Student: The target is a bacterial nitric oxide synthase, possibly just one domain: MATMNIRVIYHSSTGNTEKLARAIADTLNVEAEQLGEDPISFSEPVDLLFIGDGIYFGKANERTRSFIDRLDPKMIKNAAIFATYGGLAKIGTDIKELLQNKEIRVVEEPFTCKGQSWVFINRNQPNETDLSKVRKYAKNAAAKVDR

The starting design is a 94-residue minibinder: ELPFERALRPVGPLSDEEQELADIAADMTRRLEADPNAPIDPDLINTTKDRLFDAQDRNIDSPRSQKAIEILLNTLQDIVEFIQIQAALRRAAQ

The predicted pose of the binder on its target:
Amino acid sequence: MATMNIRVIYHSSTGNTEKLARAIADTLNVEAEQLGEDPISFSEPVDLLFIGDGIYFGKANERTRSFIDRLDPKMIKNAAIFATYGGLAKIGTDIKELLQNKEIRVVEEPFTCKGQSWVFINRNQPNETDLSKVRKYAKNAAAKVDR
Amino acid sequence: ELPFERALRPVGPLSDEEQELADIAADMTRRLEADPNAPIDPDLINTTKDRLFDAQDRNIDSPRSQKAIEILLNTLQDIVEFIQIQAALRRAAQ
Repeated sequence: MATMNIRVIYHSSTGNTEKLARAIADTLNVEAEQLGEDPISFSEPVDLLFIGDGIYFGKANERTRSFIDRLDPKMIKNAAIFATYGGLAKIGTDIKELLQNKEIRVVEEPFTCKGQSWVFINRNQPNETDLSKVRKYAKNAAAKVDR
Repeated sequence: ELPFERALRPVGPLSDEEQELADIAADMTRRLEADPNAPIDPDLINTTKDRLFDAQDRNIDSPRSQKAIEILLNTLQDIVEFIQIQAALRRAAQ
């Protein structure tokens, strides 16, 4: 059985997206690698890159956007997106368009969930339900690539 | 004290710009608490959003600034969504 090269790379300022990244990495038995904290290099082609950030007004952090701009599609075969976002309604992310503009295959619709909210109520998210869902998302994305 | 102000306390001292932006968000929030239909100037919302993103980019190498600004961006997005929900409720009541 061929072993897939899976990487989980994320940016998180407040820890919301980090919770998702750690759940994905734990499920797939890999490390979660944080942009700006961990050295990031590709010594061999990556079969599936999980990439994630916090999304506000549809926009990923510049650290994430700059990282995607430097990706080589010869080294990154497939990507799956995870994100936390503010507000009450689901919001899209520019990460998908950035990856597609680099001609990197996005294998699933982005996994998104609410982050912590601080306006009128304290909302503790991502919660255990969100983490259970992202673990399933990770397995599904990997299964699509393994075929 | 508003929940986002409480969240900012452990982040550390805010810059003058961060404090100004936090004060703007706090004023919007308190006005909406008093009156969920309070008119909030859309130009102020857009300017505050742009200032937060500009500050985020200028302070990319400061973890303290990134955390503070992300809390404020999240707060502003929650404010905008609350305003949209109230507008939808008014339309439904007509």

How does it sit?

Tutor: All structures and mutation effects here are computed predictions rather than measurements. The binder's fourth helix lies across the target's Tyr56–Phe57, Gly86–Leu88 and Gln116–Phe120 loops. Helix 1 meets target Trp118, helix 2 meets target Phe120, and helix 3 and the following loop run from target Phe57 to Arg63.

Student: What does E70N do?

Tutor: It is predicted to bind worse. On helix 4, Glu70 hydrogen-bonds to target Ser13, Thr14 and Tyr56. The shorter, neutral asparagine keeps only the Ser13 bond, and binder Asp61 loses its salt bridge to target Arg63.

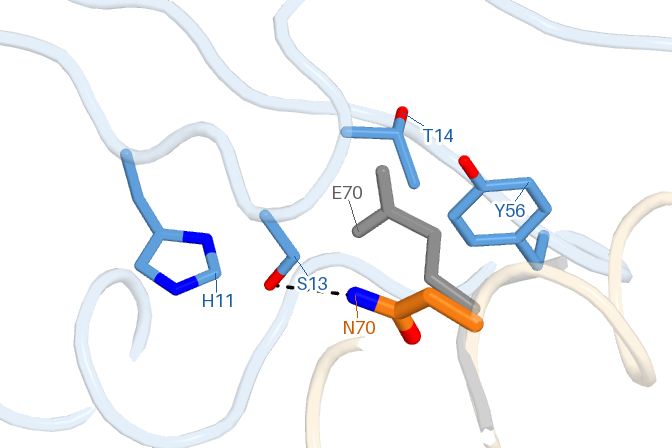
E70N beside target Ser13, Thr14 and Tyr56, with the old side chain gray, the new orange and target residues blue. Dashes in these pictures mark polar contacts in a single prediction; the text counts only contacts that most of the models share.

Student: And D57R/Q77F?

Tutor: It scores far below the start, with no reliable placement. Binder Asp57 sat near target Glu62, and binder Gln77 bonded to the target backbone at Phe57 and Gly86. Phenylalanine cannot make those bonds, though either mutation could be responsible.

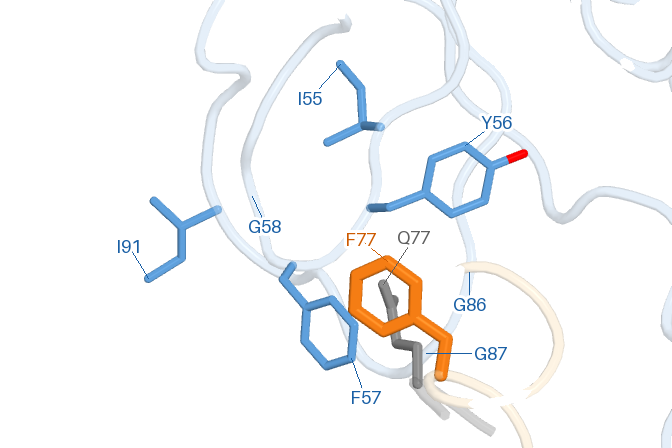
Q77F among target Phe57, Gly86 and Gly87.

Student: What about Q56R/D78Q?

Tutor: This variant outperforms the start in silico and becomes the working design. On helix 3, Gln56 only grazed target Asn61; arginine rests against it and bonds to target Ala60's backbone. On helix 4, Gln78 keeps aspartate's bond to target Ser117 and shifts its backbone bond from target Gly87 to Gly86. Longer reach may help at either position.

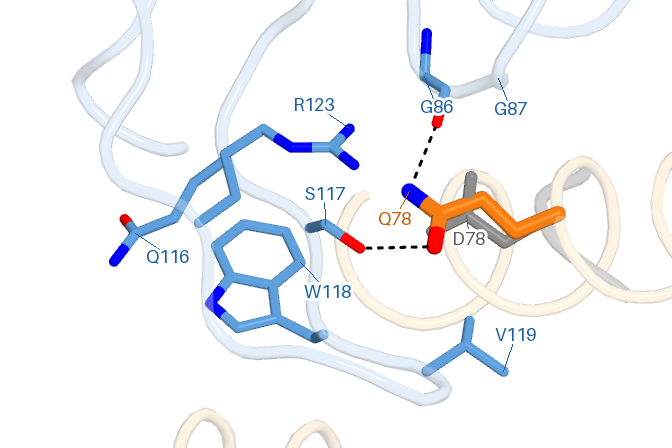
D78Q near target Gly86, Ser117 and Val119.

Student: How does R56N/K67S fare?

Tutor: Predicted affinity is much lower. Binder Asn56 loses the bond to target Ala60, presumably for lack of reach, and binder Glu81 loses its bond to target Leu88. Binder Ser67 bonds to target Ser13, where lysine only packed, without rescuing the pair.

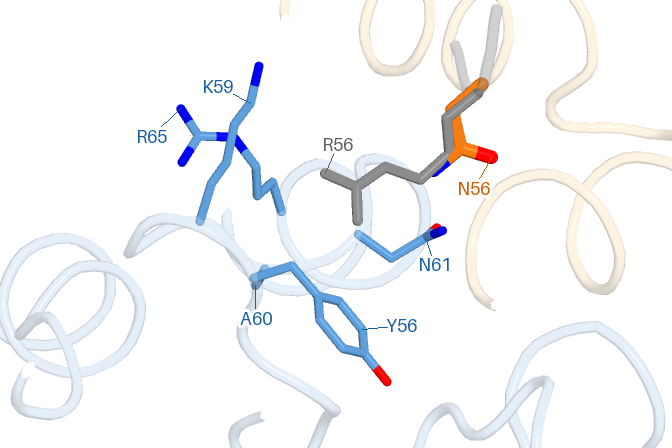
R56N beside target Ala60 and Asn61.

Student: And T75V/L76Y/I79L?

Tutor: It underperforms badly in silico. These helix 4 positions keep their target neighbours, Phe57 and Val119. Binder Gln78 loses its bond to target Gly86, but the contacts hardly explain so large a drop.

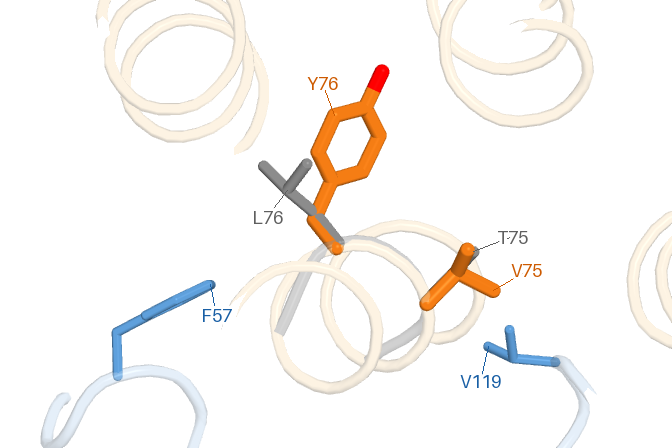
T75V/L76Y against target Val119 and Phe57.

Student: What happens with L76F/Q78R?

Tutor: It is predicted to bind much worse. Binder Phe76 meets target Phe57 as leucine did. Binder Arg78 trades bonds with target Gly86 and Ser117 for one with Gly115, and approaches target Lys114, which may repel it.

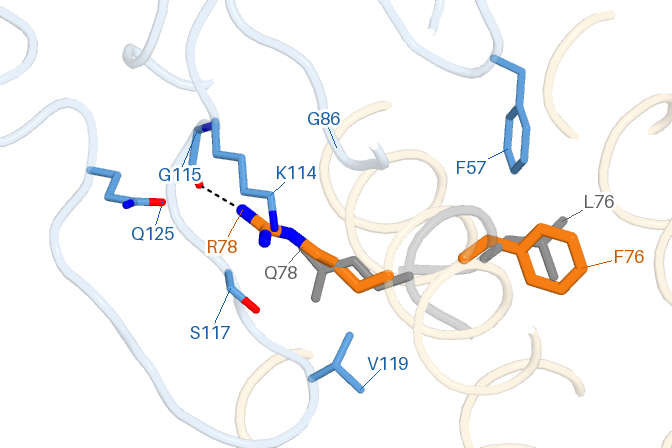
L76F/Q78R near target Phe57, Lys114 and Gly115.

Student: And D57E/I60P?

Tutor: Predicted affinity is about the same, so neither is kept. Binder Glu57 remains an acid beside target Glu62, which gains a salt bridge with binder Arg56. In the binder's loop, Pro60 loses isoleucine's packing but preserves the backbone bond to target Arg63.

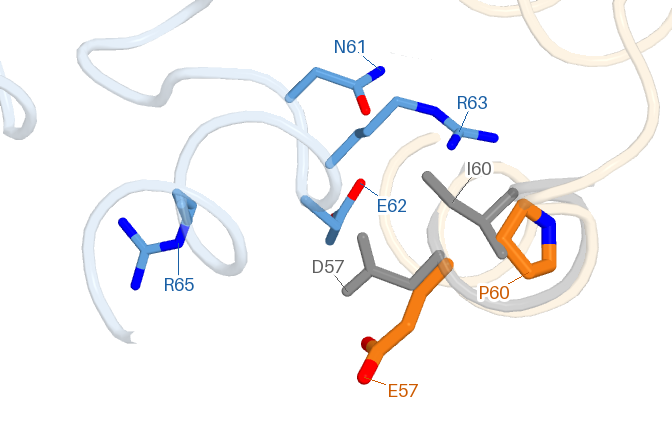
D57E/I60P beside target Glu62 and Arg63.

Student: What about Q78N?

Tutor: It scores about level with the working design, so Gln78 stays. The shorter amide holds target Ser117 and Val119 but releases Gly86. A salt bridge from binder Glu81 to target Lys114 may compensate.

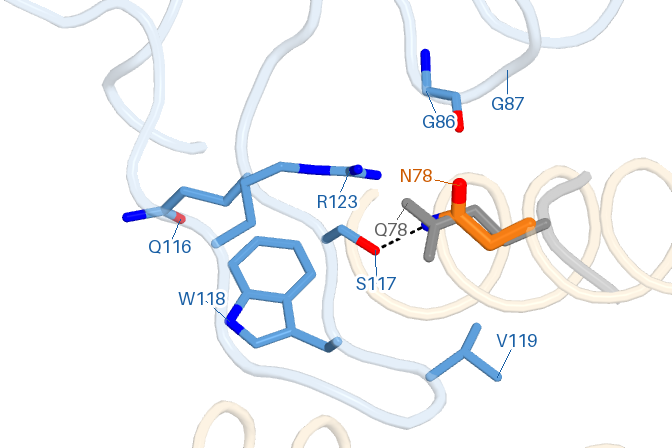
Q78N near target Gly86, Ser117 and Val119.

Student: And Q77E?

Tutor: It is predicted to bind better and is carried forward. In the working design, Gln77 bonded only to target Phe57's backbone; glutamate also engages the backbone of target Gly86, Gly87 and Leu88. A carboxylate accepts hydrogen bonds at both oxygens, which probably suits this loop's backbone NH groups. Binder Glu81 also pairs with target Lys114.

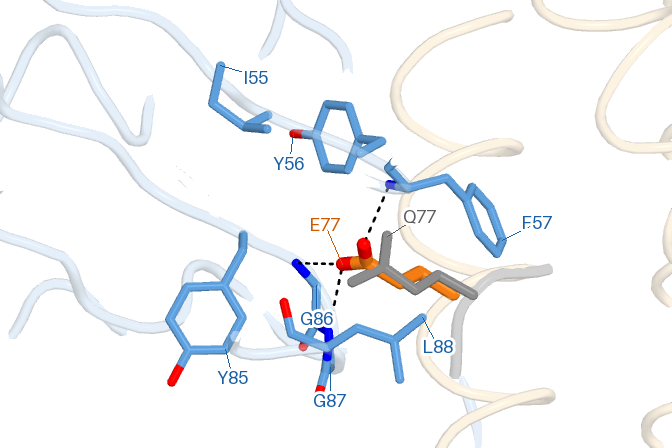
Q77E among target Phe57, Gly86, Gly87 and Leu88.

Student: What does N74S do?

Tutor: It scores far below the working design. On helix 4, Asn74 lay against target Tyr56 and Trp118 and bonded to target Gln116's backbone. The variant has no trustworthy bound arrangement, so the cause is uncertain.

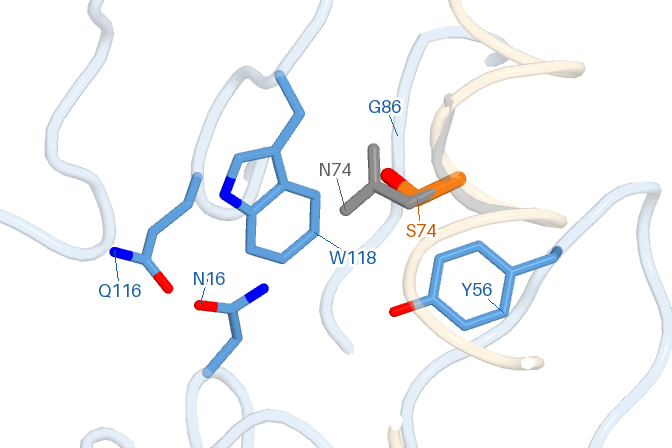
N74S laid onto the earlier design's pose, near target Tyr56, Gln116 and Trp118.

Student: And P3A/L73I/N74E?

Tutor: Predicted affinity is far lower, and the binder's position is unresolved. The mutations alter residues that touched target Tyr56, Phe57, Gln116, Trp118 and Val119, and their effects cannot be separated.

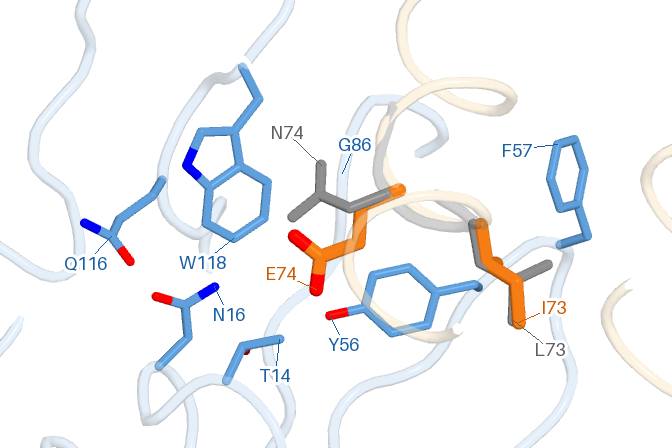
L73I/N74E laid onto the earlier design's pose, near target Tyr56, Phe57 and Trp118.

Student: How about E77Y/Q78Y?

Tutor: It underperforms heavily in silico. Binder Tyr77 makes none of glutamate's backbone bonds, and binder Tyr78 loses the bond to target Ser117, though it gains one to Gly115. Binder Val80 also leaves target Phe57 and Leu88, suggesting that the rings crowd the site.

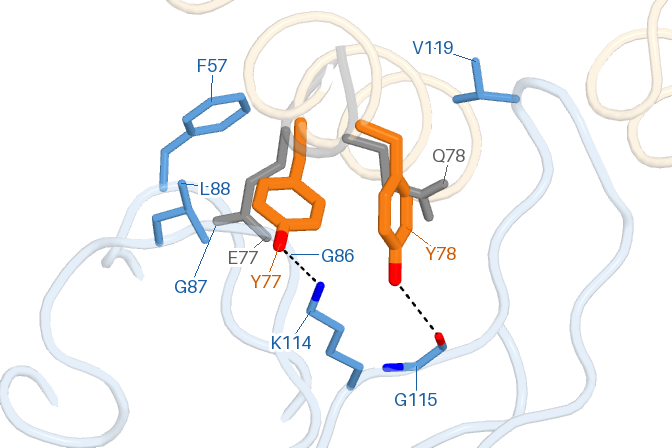
E77Y/Q78Y near target Phe57, Gly86 and Gly115.

Student: And R56H/D61L/I71A?

Tutor: It is predicted to bind far worse. Binder His56 bonds to target Asn61 instead of Ala60, binder Leu61 cannot form the salt bridge to target Arg63, and binder Ala71 offers target Trp118 less surface. Each could contribute.

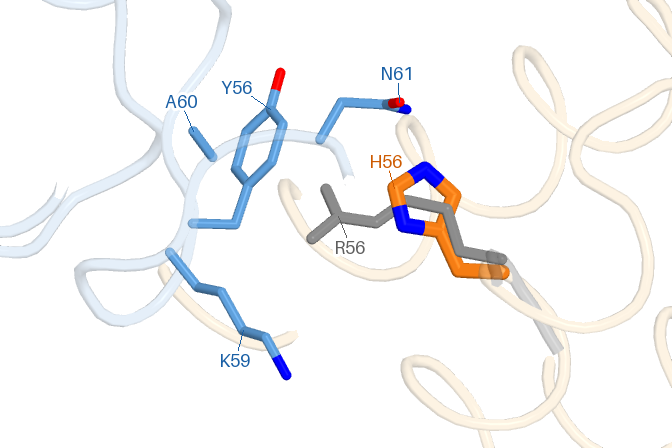
R56H beside target Ala60 and Asn61.

Student: What about T75S/E77A?

Tutor: Predicted affinity is lower. Binder Ser75 only brushes target Val119, where threonine packed. Binder Ala77 still touches target Phe57 and Gly86 but gives up the backbone bonds, a likely cost.

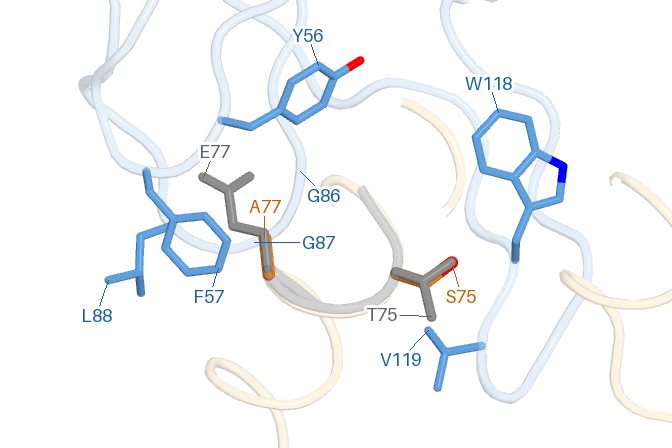
T75S/E77A near target Phe57, Gly86 and Val119.

Student: And F4Y/E77K?

Tutor: It scores far below the working design, with no dependable fit. Lysine probably suits the backbone around binder position 77 poorly, but replacing binder Phe4, which held target Trp118, may matter too.

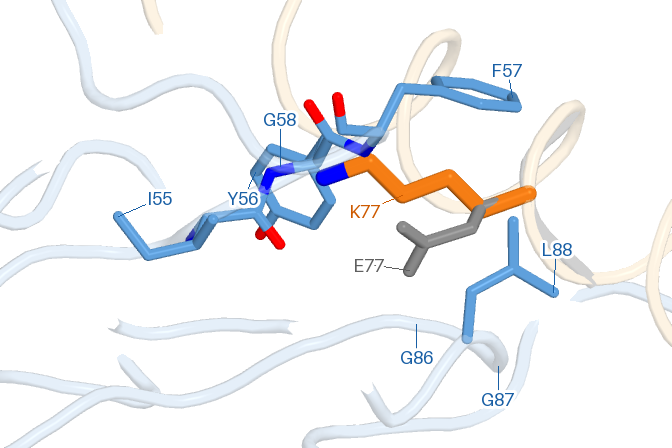
E77K laid onto the earlier design's pose, near target Phe57, Gly86 and Gly87.

Student: What does E70D do?

Tutor: Predicted binding is essentially unchanged, and Glu70 stays. Aspartate loses the bond to target Asn61 but keeps target Ser13 and Tyr56 as partners. Since similarly sized asparagine fared worse earlier, charge may matter more than length.

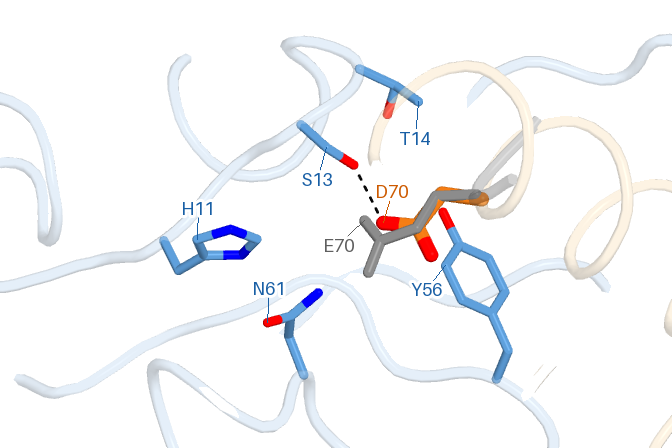
E70D beside target Ser13, Tyr56 and Asn61.

Student: And P3I/E33R/N74S?

Tutor: It outperforms the working design in silico and replaces it. Binder Ile3 keeps proline's contact with target Trp118. On helix 2, Arg33 retains contact with target Phe120 and adds a bond to target Val119's backbone, while binder Leu32 now meets that phenylalanine too. Binder Ser74 touches target Tyr56 and Trp118 but lacks the bond to Gln116. N74S alone scored far lower, so one or both companions presumably compensate.

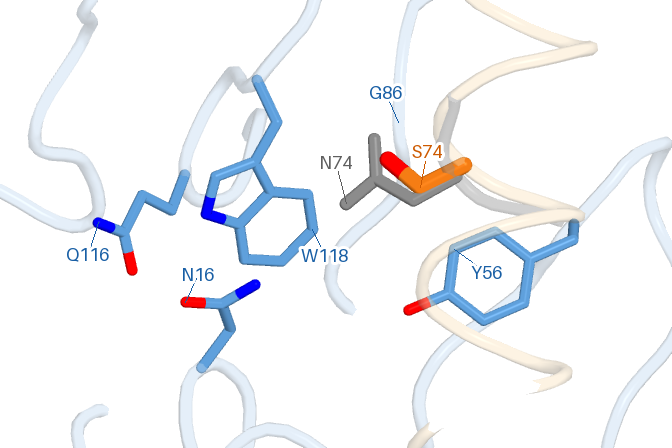
N74S near target Tyr56, Gln116 and Trp118.

Student: How does K67D/E70N fare?

Tutor: It is predicted to bind worse. Binder Asp67 bonds to target Ser13, which lysine scarcely reached, and binder Asn70 keeps glutamate's partners. However, binder Ile60 and Asp61 let go of target Arg63. The salt bridge also vanished with E70N alone, hinting at an indirect effect.

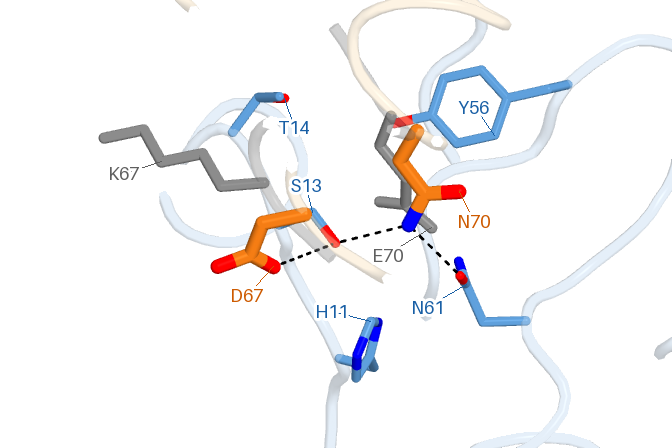
K67D/E70N beside target Ser13, Tyr56 and Asn61.

Student: Which design is best overall?

Tutor: The one carrying P3I/E33R/Q56R/N74S/Q77E/D78Q, which has a confidently modelled interface and is predicted to bind far better than the start: ELIFERALRPVGPLSDEEQELADIAADMTRRLRADPNAPIDPDLINTTKDRLFDARDRNIDSPRSQKAIEILLSTLEQIVEFIQIQAALRRAAQ

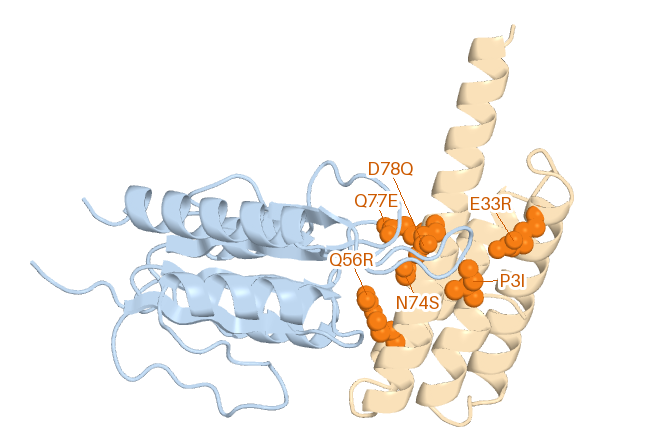
The final complex, with the target pale blue, the binder pale orange and mutated side chains as orange spheres.

Student: So what does this target want?

Tutor: The predictions favor a helix with a polar centre and hydrophobic flanks. The clearest preference is binder Glu77, bonding to the target backbone at Phe57, Gly86 and Gly87. They also favor an amide at binder 78 for target Ser117, and an acid at binder 70 for target Ser13.

Around these, binder Leu73, Leu76 and Val80 cover target Phe57, binder Phe4 and Ile71 cover target Trp118, and binder Asp61 and Glu81 pair with target Arg63 and Lys114. Arginines at binder 33 and 56 reach the target backbone, though neither mutation appears alone.

The predictions disfavor aromatic or positive side chains at binder 77 and 78, and aromatics at 76, with the caveat that all came alongside other mutations. Binder 74 depends on context: serine is disfavored alone, yet accommodated with P3I/E33R.